Substitutions in a minibinder against a redoxin domain protein

The surface this binder covers is a short run of strand, loop and helix on a redoxin domain-containing protein from an Acidimicrobiia bacterium, with a nonpolar middle and a charged, mostly acidic rim. The binder is a helical protein of 63 residues. All structures and binding effects described here are computed, and none has been measured.

Target sequence: MIELGTPVPEVDVFDGKGAAPLPVFFDGPALLAFFRADCRRCEGVLGLVAGIGRIAKGLTVIGVSQETIEATAEFMNGIGVRMPVVIDDRPYPASSAFGFENVPAIALIENDRISWTSDGAGTSDIDELSGLLAPWTKATPLALVSDYADAAPAPSRHLSD

Starting binder: MTQKEILELAKIARRAFRGAEPEDWAALERGFERLIRRLAKSEAEYRRVLRIVGVGMRLGKER

Modelled complex:
């Protein structure tokens, strides 16, 4: 797991139009949600994170997908989630740099540094995140939909796999 | 240029295009291109920096 206080990894990601180091895709505080398709818990966490993006002020919310552009669009359309997404393409340099073993995974970025992470986005982590996001959400409570709260996380993709 | 300088320039470009009217985008783009040309020490570095800063420009336009 990446150490808290580490600068955002300068690994290349791709938004379908251009590749650039990850920090280029947001300015200021950010919430990154790592995911893959065929992951039921990812469905719920992406819905939650996209909802945060609609209500938060001054916080960039962005998904980091381990799928191709086409597969990512298909997955997100299928679950009815709309949010900005970048691709962590094979060999998954962003997921590897953060040291995530599972998806969904979440990282909070403040002052261009990692201030908080969750590998697997468990319900206790979601509760903790709700408190941390109060400055941007006006203390709005966050809750993961219960039918996804019970779903297990999936393994993060790795090149060696 | 250092990687930190390139990333800062991309973020500056994003802010500049976010604040600019569409009628000024072409002139602003040329300004960034000239700046990068002046700072880059090779054609390969110029193209790499322009690619990265260009993502910033596009994101600023898309707000």
């Amino acid at each position: 797991m990446i150490e808290l206080g580490t600068p955002v990894p300068e690994v290349d990601v791709f938004d379908g139009k251009g590749a650039a180091p990850l920090p280029v895709f947001f300015d200021g505080p950010a919430l990154l949600a790592f995911f893959r398709a065929d992951c039921r818990r990812c469905e719920g966490v992406l819905g939650l994170v996209a909802g945060i993006g609609r209500i938060a002020k001054g916080l960039t919310v962005i998904g980091v997908s381990q799928e191709t552009i086409e597969a990512t669009a298909e997955f997100m359309n299928g679950i009815g989630v709309r949010m900005p997404v970048v691709i962590d393409d094979r060999p998954y340099p962003a997921s590897s740099a953060f040291g995530f073993e599972n998806v969904p995974a979440i990282a909070l970025i403040e002052n261009d540094r990692i201030s908080w992470t969750s590998d697997g986005a468990g319900t206790s982590d979601i509760d903790e995140l709700s408190g941390l996001l109060a400055p941007w959400t006006k203390a709005t409570p966050l809750a993961l939909v219960s039918d996804y709260a019970d779903a297990a996380p999936a393994p993060s993709r790795h090149l060696s796999d | 240029m250092t990687q930190k300088e390139i990333l800062e320039l991309a973020k500056i470009a994003r802010r500049a295009f976010r604040g600019a009217e569409p009628e000024d985008w072409a002139a602003l783009e040329r300004g960034f291109e000239r700046l990068i040309r002046r700072l880059a020490k090779s054609e390969a570095e110029y193209r790499r920096v322009l690619r990265i800063v260009g993502v910033g420009m596009r994101l600023g336009k898309e707000r």

At the start, the binder's first helix lies along the target's Pro21, Pro23 and Val24 and reaches its Glu10, Asp27 and Asp112. The third helix covers the target from Asp15 to Phe25. Substitutions always refer to the binder, and each mutant is made from and compared with the working design, the best one so far.

1. What does R14K + A27E do, in the first and second helices? Result: computed binding goes up. The binder's Arg14 hydrogen-bonds to the backbone of the target's Val24 and Phe25 and rests on its Phe26. The shorter Lys14 keeps the bond to Val24 and forms a salt bridge with the target's Asp27. The binder's Arg18 also pairs with that aspartate, while its Arg15 lets go. Also lost are binder Lys11's bridge to target Asp112 and binder Val55's contact with target Val24. Binder position 27 makes no lasting contact as either residue. The new charge pairing may explain the gain, but neither substitution is tested alone. Both enter the working design.

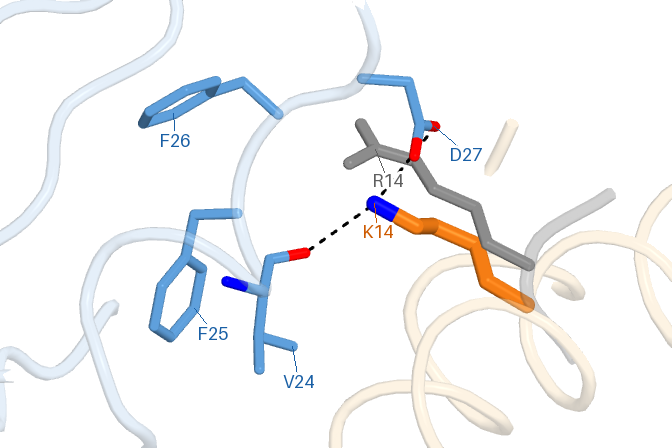
R14K beside the target's Val24, Phe25, Phe26 and Asp27, with the old side chain gray, the new one orange and target residues blue. Dashes in these pictures mark polar contacts in a single prediction; some don't hold up in repeat predictions, and the text doesn't count them.

2. How does K11F + K14Y fare, with two aromatic rings on the first helix? Result: the mutant ranks far lower. The binder's Lys11 lies against the target's Pro23, and its Lys14 holds the target's Val24 backbone and Asp27. With the rings in their place, no reliable binding pose emerges. Losing positive charge beside an acidic rim is a plausible cause, as is the added bulk. The pair is dropped.

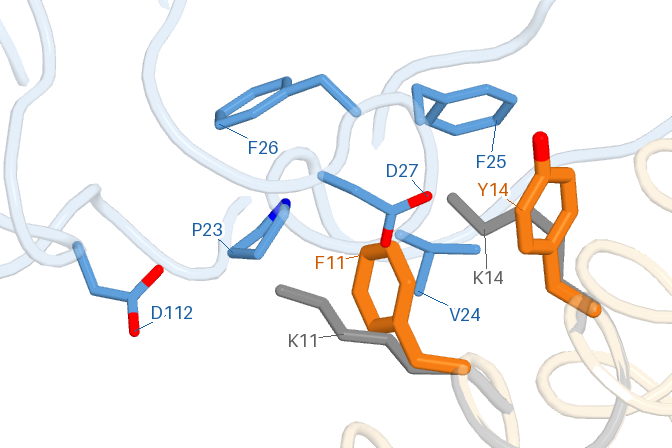
K11F + K14Y laid onto the working design's pose, near the target's Pro23, Val24, Asp27 and Asp112.

3. What happens with K11E alone? Result: it is predicted to weaken binding greatly. The binder's Lys11 contact with the target's Pro23 gives way to an uncertain pose. That contact is nonpolar, but the target's Asp27 and Asp112 lie nearby, so a glutamate is probably repelled where a lysine is welcome. Lys11 stays.

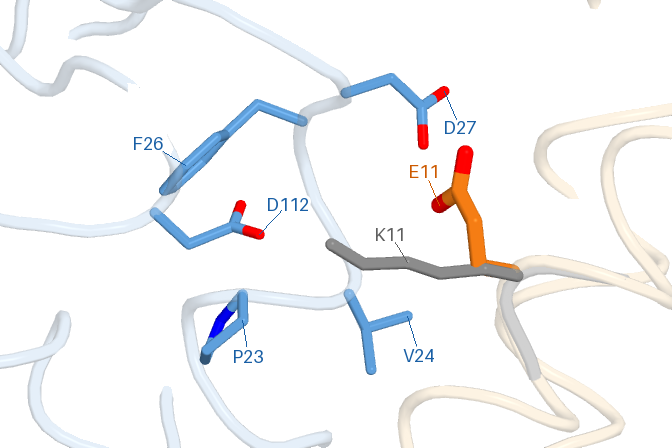
K11E laid onto the working design's pose, near the target's Pro23, Asp27 and Asp112.

4. What is the effect of R58Q, on the third helix? Result: computed binding goes down sharply. The binder's Arg58 forms a salt bridge with the target's Asp15 and lies along the target's Lys17, despite their like charges. Glutamine is polar but shorter and neutral, and the mutant cannot be placed with confidence. The bridge seems to be worth more than any relief from repulsion, and the arginine is retained.

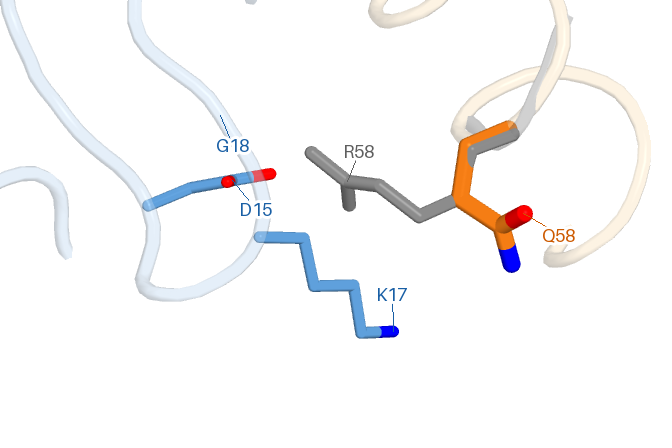
R58Q beside the target's Asp15, Lys17 and Gly18.

5. How does K14D compare? Result: this mutant ranks much lower. Aspartate can neither donate the hydrogen bond that the binder's Lys14 gives to the target's Val24 backbone nor pair with the target's Asp27. It probably repels that acid instead, and the prediction finds no dependable pose. Lys14 remains.

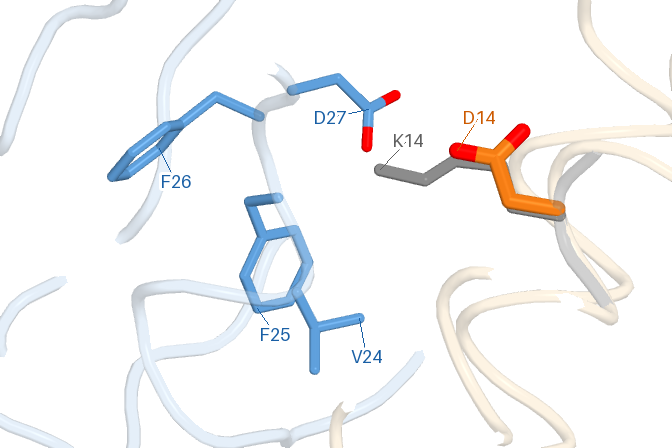
K14D laid onto the working design's pose, near the target's Val24, Phe25, Phe26 and Asp27.

6. What comes of K11Y + R58A, one substitution on each contacting helix? Result: a large drop in computed binding. The mutant gives up the binder's Lys11 against the target's Pro23 and its Arg58 against the target's Asp15 and Lys17, and its placement becomes uncertain. Going by R58Q, losing the arginine could be enough, so little can be said about tyrosine at position 11. Neither is kept.

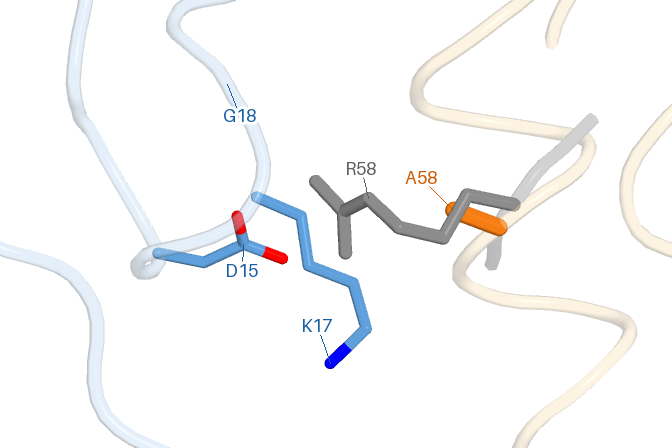
R58A beside the target's Asp15, Lys17 and Gly18.

7. What does F17M do, late in the first helix? Result: it is predicted to strengthen binding. Neither the binder's Phe17 nor the new methionine touches the target steadily, so the contacts do not explain the gain. A flexible side chain may fit better within the binder itself, though that is a guess. Met17 joins the working design.

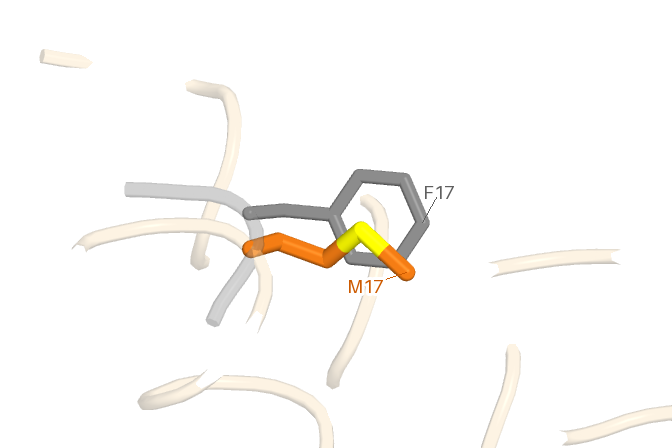
F17M, with no target residue close enough to be drawn.

8. How does L7F + A10R fare, earlier in the same helix? Result: computed binding goes down steeply. The binder's Leu7 sits against the target's Glu10 and Pro21, while its Ala10 just grazes the target's Val24. Both replacements are larger, and the mutant has no convincing pose. Crowding may push the helix off the surface, but either substitution could be responsible. Both are discarded.

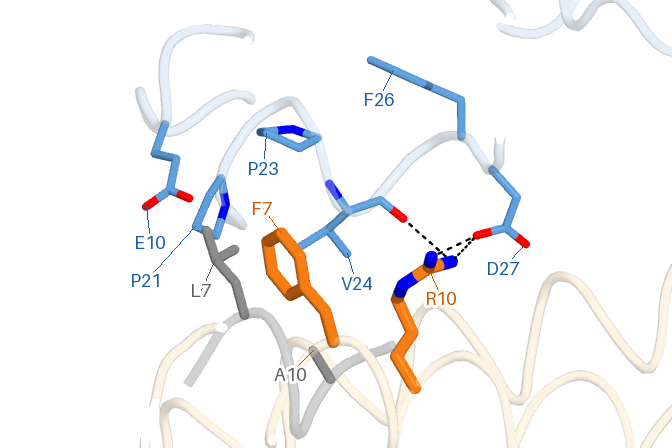
L7F + A10R near the target's Glu10, Pro21, Pro23 and Val24.

9. What happens with R58M? Result: the mutant ranks far below the working design. Methionine could in principle lie along the target's Lys17 as the binder's Arg58 does, but it cannot form the salt bridge to the target's Asp15. No trustworthy pose is found. With glutamine and methionine each costly alone, the arginine's charge looks like the key property, and Arg58 stays.

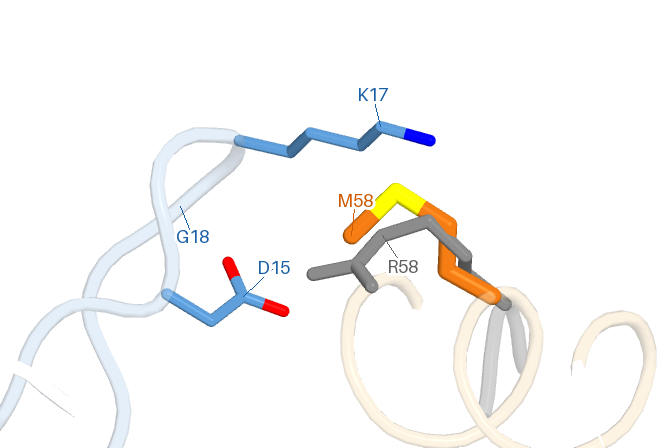
R58M beside the target's Asp15, Lys17 and Gly18.

10. What is the effect of K41D + V55R, in a loop and the third helix? Result: the pair is predicted to weaken binding severely. The binder's Lys41 has no regular contact with the target, whereas its Val55 nestles against the target's Gly18, Ala20 and Phe25. The mutant's position on the target is unresolved. A long, charged arginine on that nonpolar patch is the likelier cause, though it is not tested alone. The pair is set aside.

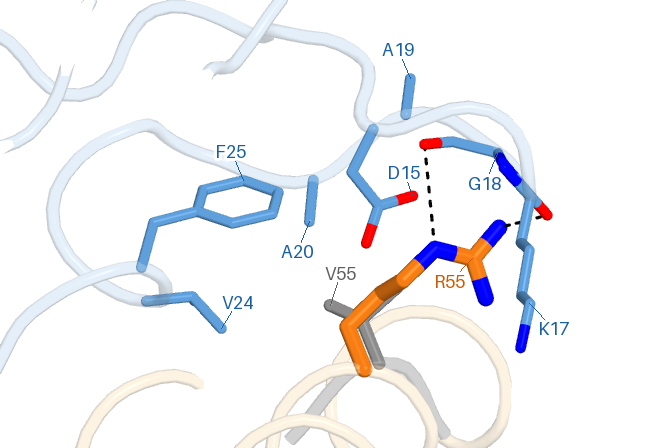
V55R among the target's Gly18, Ala19, Ala20, Val24 and Phe25.

11. How does A10L compare? Result: computed binding goes down a long way. The binder's Ala10 only brushes the target's Val24, which might suggest a gap to fill, yet leucine leaves the complex without a reliable pose. Together with the earlier mutant containing A10R, this suggests there is room only for a small side chain. Ala10 is kept.

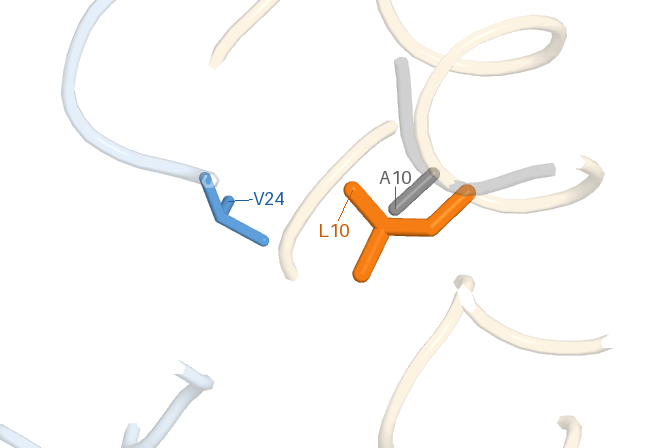
A10L beside the target's Val24.

12. What comes of L7Y + V55I? Result: the mutant ranks much lower. The binder's Tyr7 keeps leucine's contacts with the target's Glu10 and Pro21, adds a hydrogen bond to that glutamate and reaches the target's Pro23. The binder's Ile55 adds the target's Ala19 to valine's contacts. Elsewhere, binder Arg15 regains target Asp27, but binder Arg51 loses a salt bridge to target Asp12, and binder Glu8 comes close to the like-charged target Asp112. The binder's Leu59 and Lys14 also stop packing against the target's Val24 and Asp27, respectively. The larger side chains may shift the whole binder, so that local gains cost more elsewhere. Neither is carried forward.

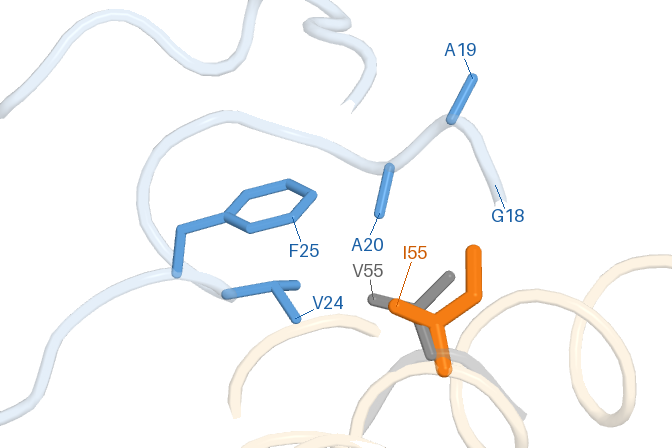
V55I among the target's Gly18, Ala19, Ala20, Val24 and Phe25.

13. What does K14L + R51P do? Result: computed binding goes down. The binder's Leu14 only skims the target's Val24 and Asp27, without lysine's hydrogen bond or salt bridge. Its Pro51 loses arginine's bridge to the target's Asp12 and hydrogen bond to the target's Ala19 backbone, and proline may also distort the third helix. Binder Leu59 slips off target Val24. However, binder Lys11 now bonds to the backbone of target Pro23 and Phe26, and binder Arg15 pairs with target Asp27, which may cushion the loss. The working design is unchanged.

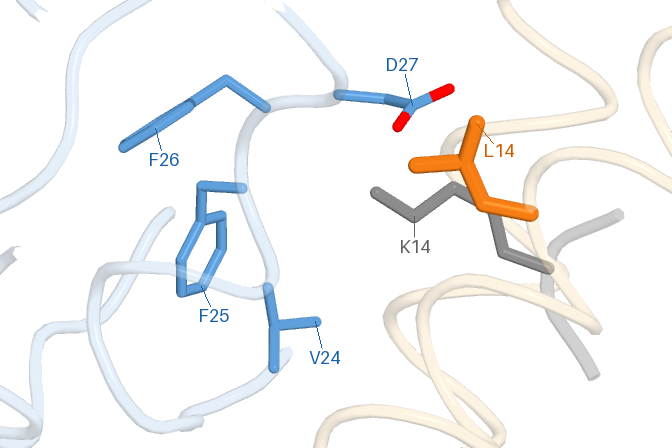
K14L beside the target's Val24, Phe25, Phe26 and Asp27.

14. What happens with E62I, near the binder's C-terminus? Result: it is predicted to weaken binding considerably. The binder's Glu62 forms a salt bridge with the target's Lys17, while isoleucine makes no stable contact. The glutamate may also offset the repulsion between that lysine and the binder's Arg58, which would help explain the size of the effect. Glu62 stays.

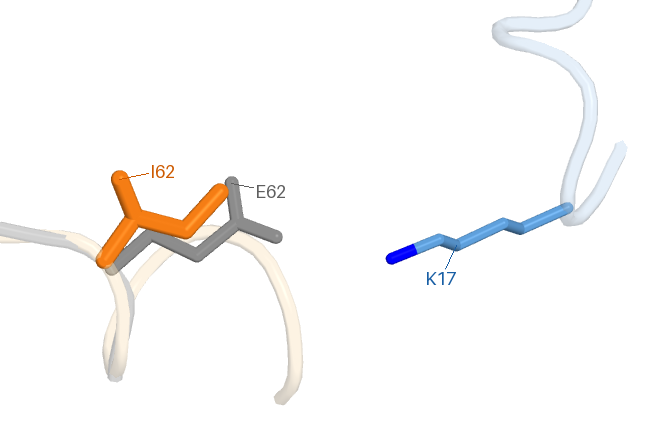
E62I beside the target's Lys17.

15. How does V55S fare? Result: it ranks far lower. Serine is smaller and more polar than the binder's Val55, and probably covers the target's Gly18, Ala20 and Phe25 poorly. The pose becomes uncertain. Along with the mutants containing arginine and isoleucine here, this suggests that both size and nonpolar character matter. Valine is retained.

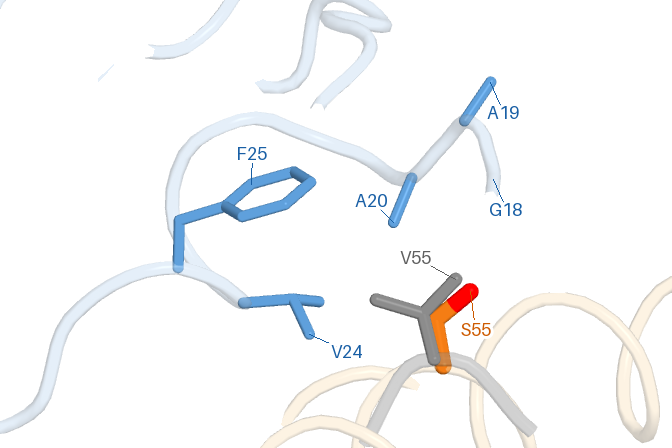
V55S among the target's Gly18, Ala19, Ala20, Val24 and Phe25.

16. What is the effect of G56A, in the third helix? Result: computed binding goes up. Like the binder's Gly56, alanine only lightly touches the target's Val24, and binder Lys11 no longer rests on target Pro23. No new contact accounts for the gain. Alanine favors a helix more than glycine does, so it may steady the segment bearing the binder's Val55, Arg58 and Leu59. Ala56 enters the working design.

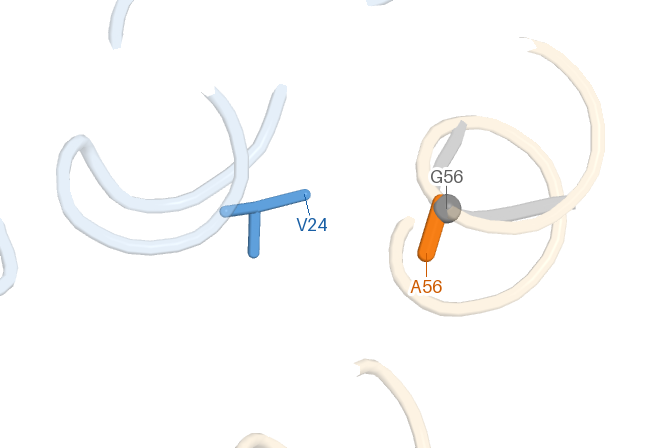
G56A beside the target's Val24.

17. What comes of R34E + R38E, on the second helix? Result: the mutant ranks higher. Neither binder position contacts the target steadily, before or after, so the interface offers no explanation. The glutamates may ease repulsion among the binder's many basic residues, but their separate contributions are unknown. Both are kept.

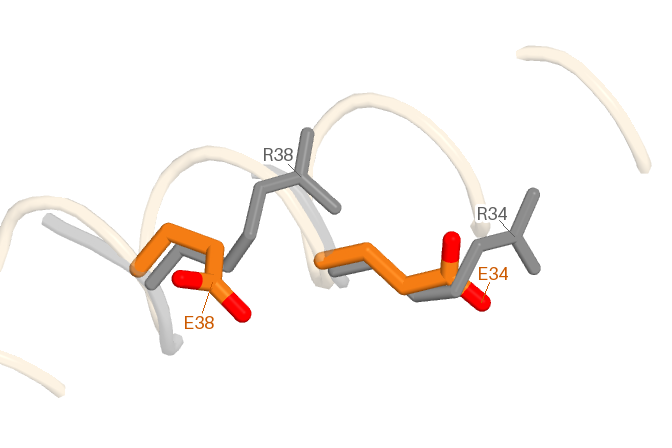
R34E + R38E, with no target residue close enough to be drawn.

The best design overall carries R14K + F17M + A27E + R34E + R38E + G56A. It ranks far higher than the start, and its interface is predicted with confidence.

Final binder: MTQKEILELAKIAKRAMRGAEPEDWAELERGFEELIRELAKSEAEYRRVLRIVGVAMRLGKER

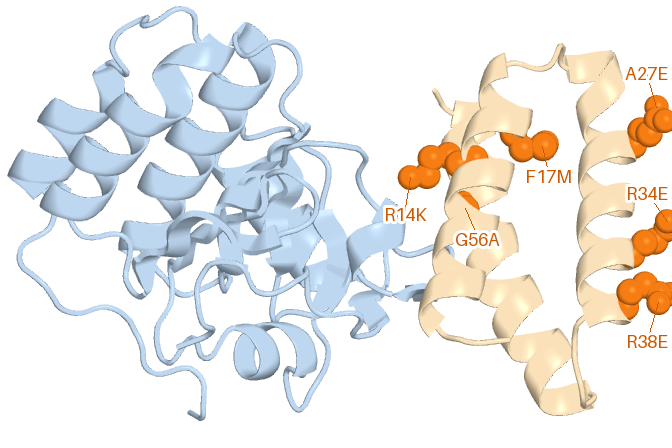
The whole final complex, with the target pale blue, the binder pale orange and the side chains that differ from the start as orange spheres.

Against this target, the predictions favor a close nonpolar fit in the middle. The binder's Val55 covers the target's Gly18, Ala20 and Phe25, flanked by binder Ile52 on target Ala20 and Pro21 and binder Leu59 on target Val24 and Phe25. On the first helix, Leu7 meets the target's Glu10 and Pro21, Gln3 also touches that glutamate, and position 10 does best as a small alanine.

Around the rim, they favor matched charges: binder Arg58 with target Asp15, binder Glu62 with target Lys17, binder Arg51 with target Asp12, and binder Lys14 and Arg18 with target Asp27. Lys14 and Arg51 also hydrogen-bond to the target's backbone. Single substitutions support the charges at binder positions 14, 58 and 62, while the case for the other pairs is less direct.

The predictions argue against acids at binder positions 11 and 14, neutral residues at 58 and 62, bulk at 10 and serine at 55. Larger residues at 7 and 55, and proline at 51, also fare poorly, though only in paired substitutions. Where the binder makes little or no contact, the predictions favor Met17, Ala56 and designs with added glutamates on the second helix.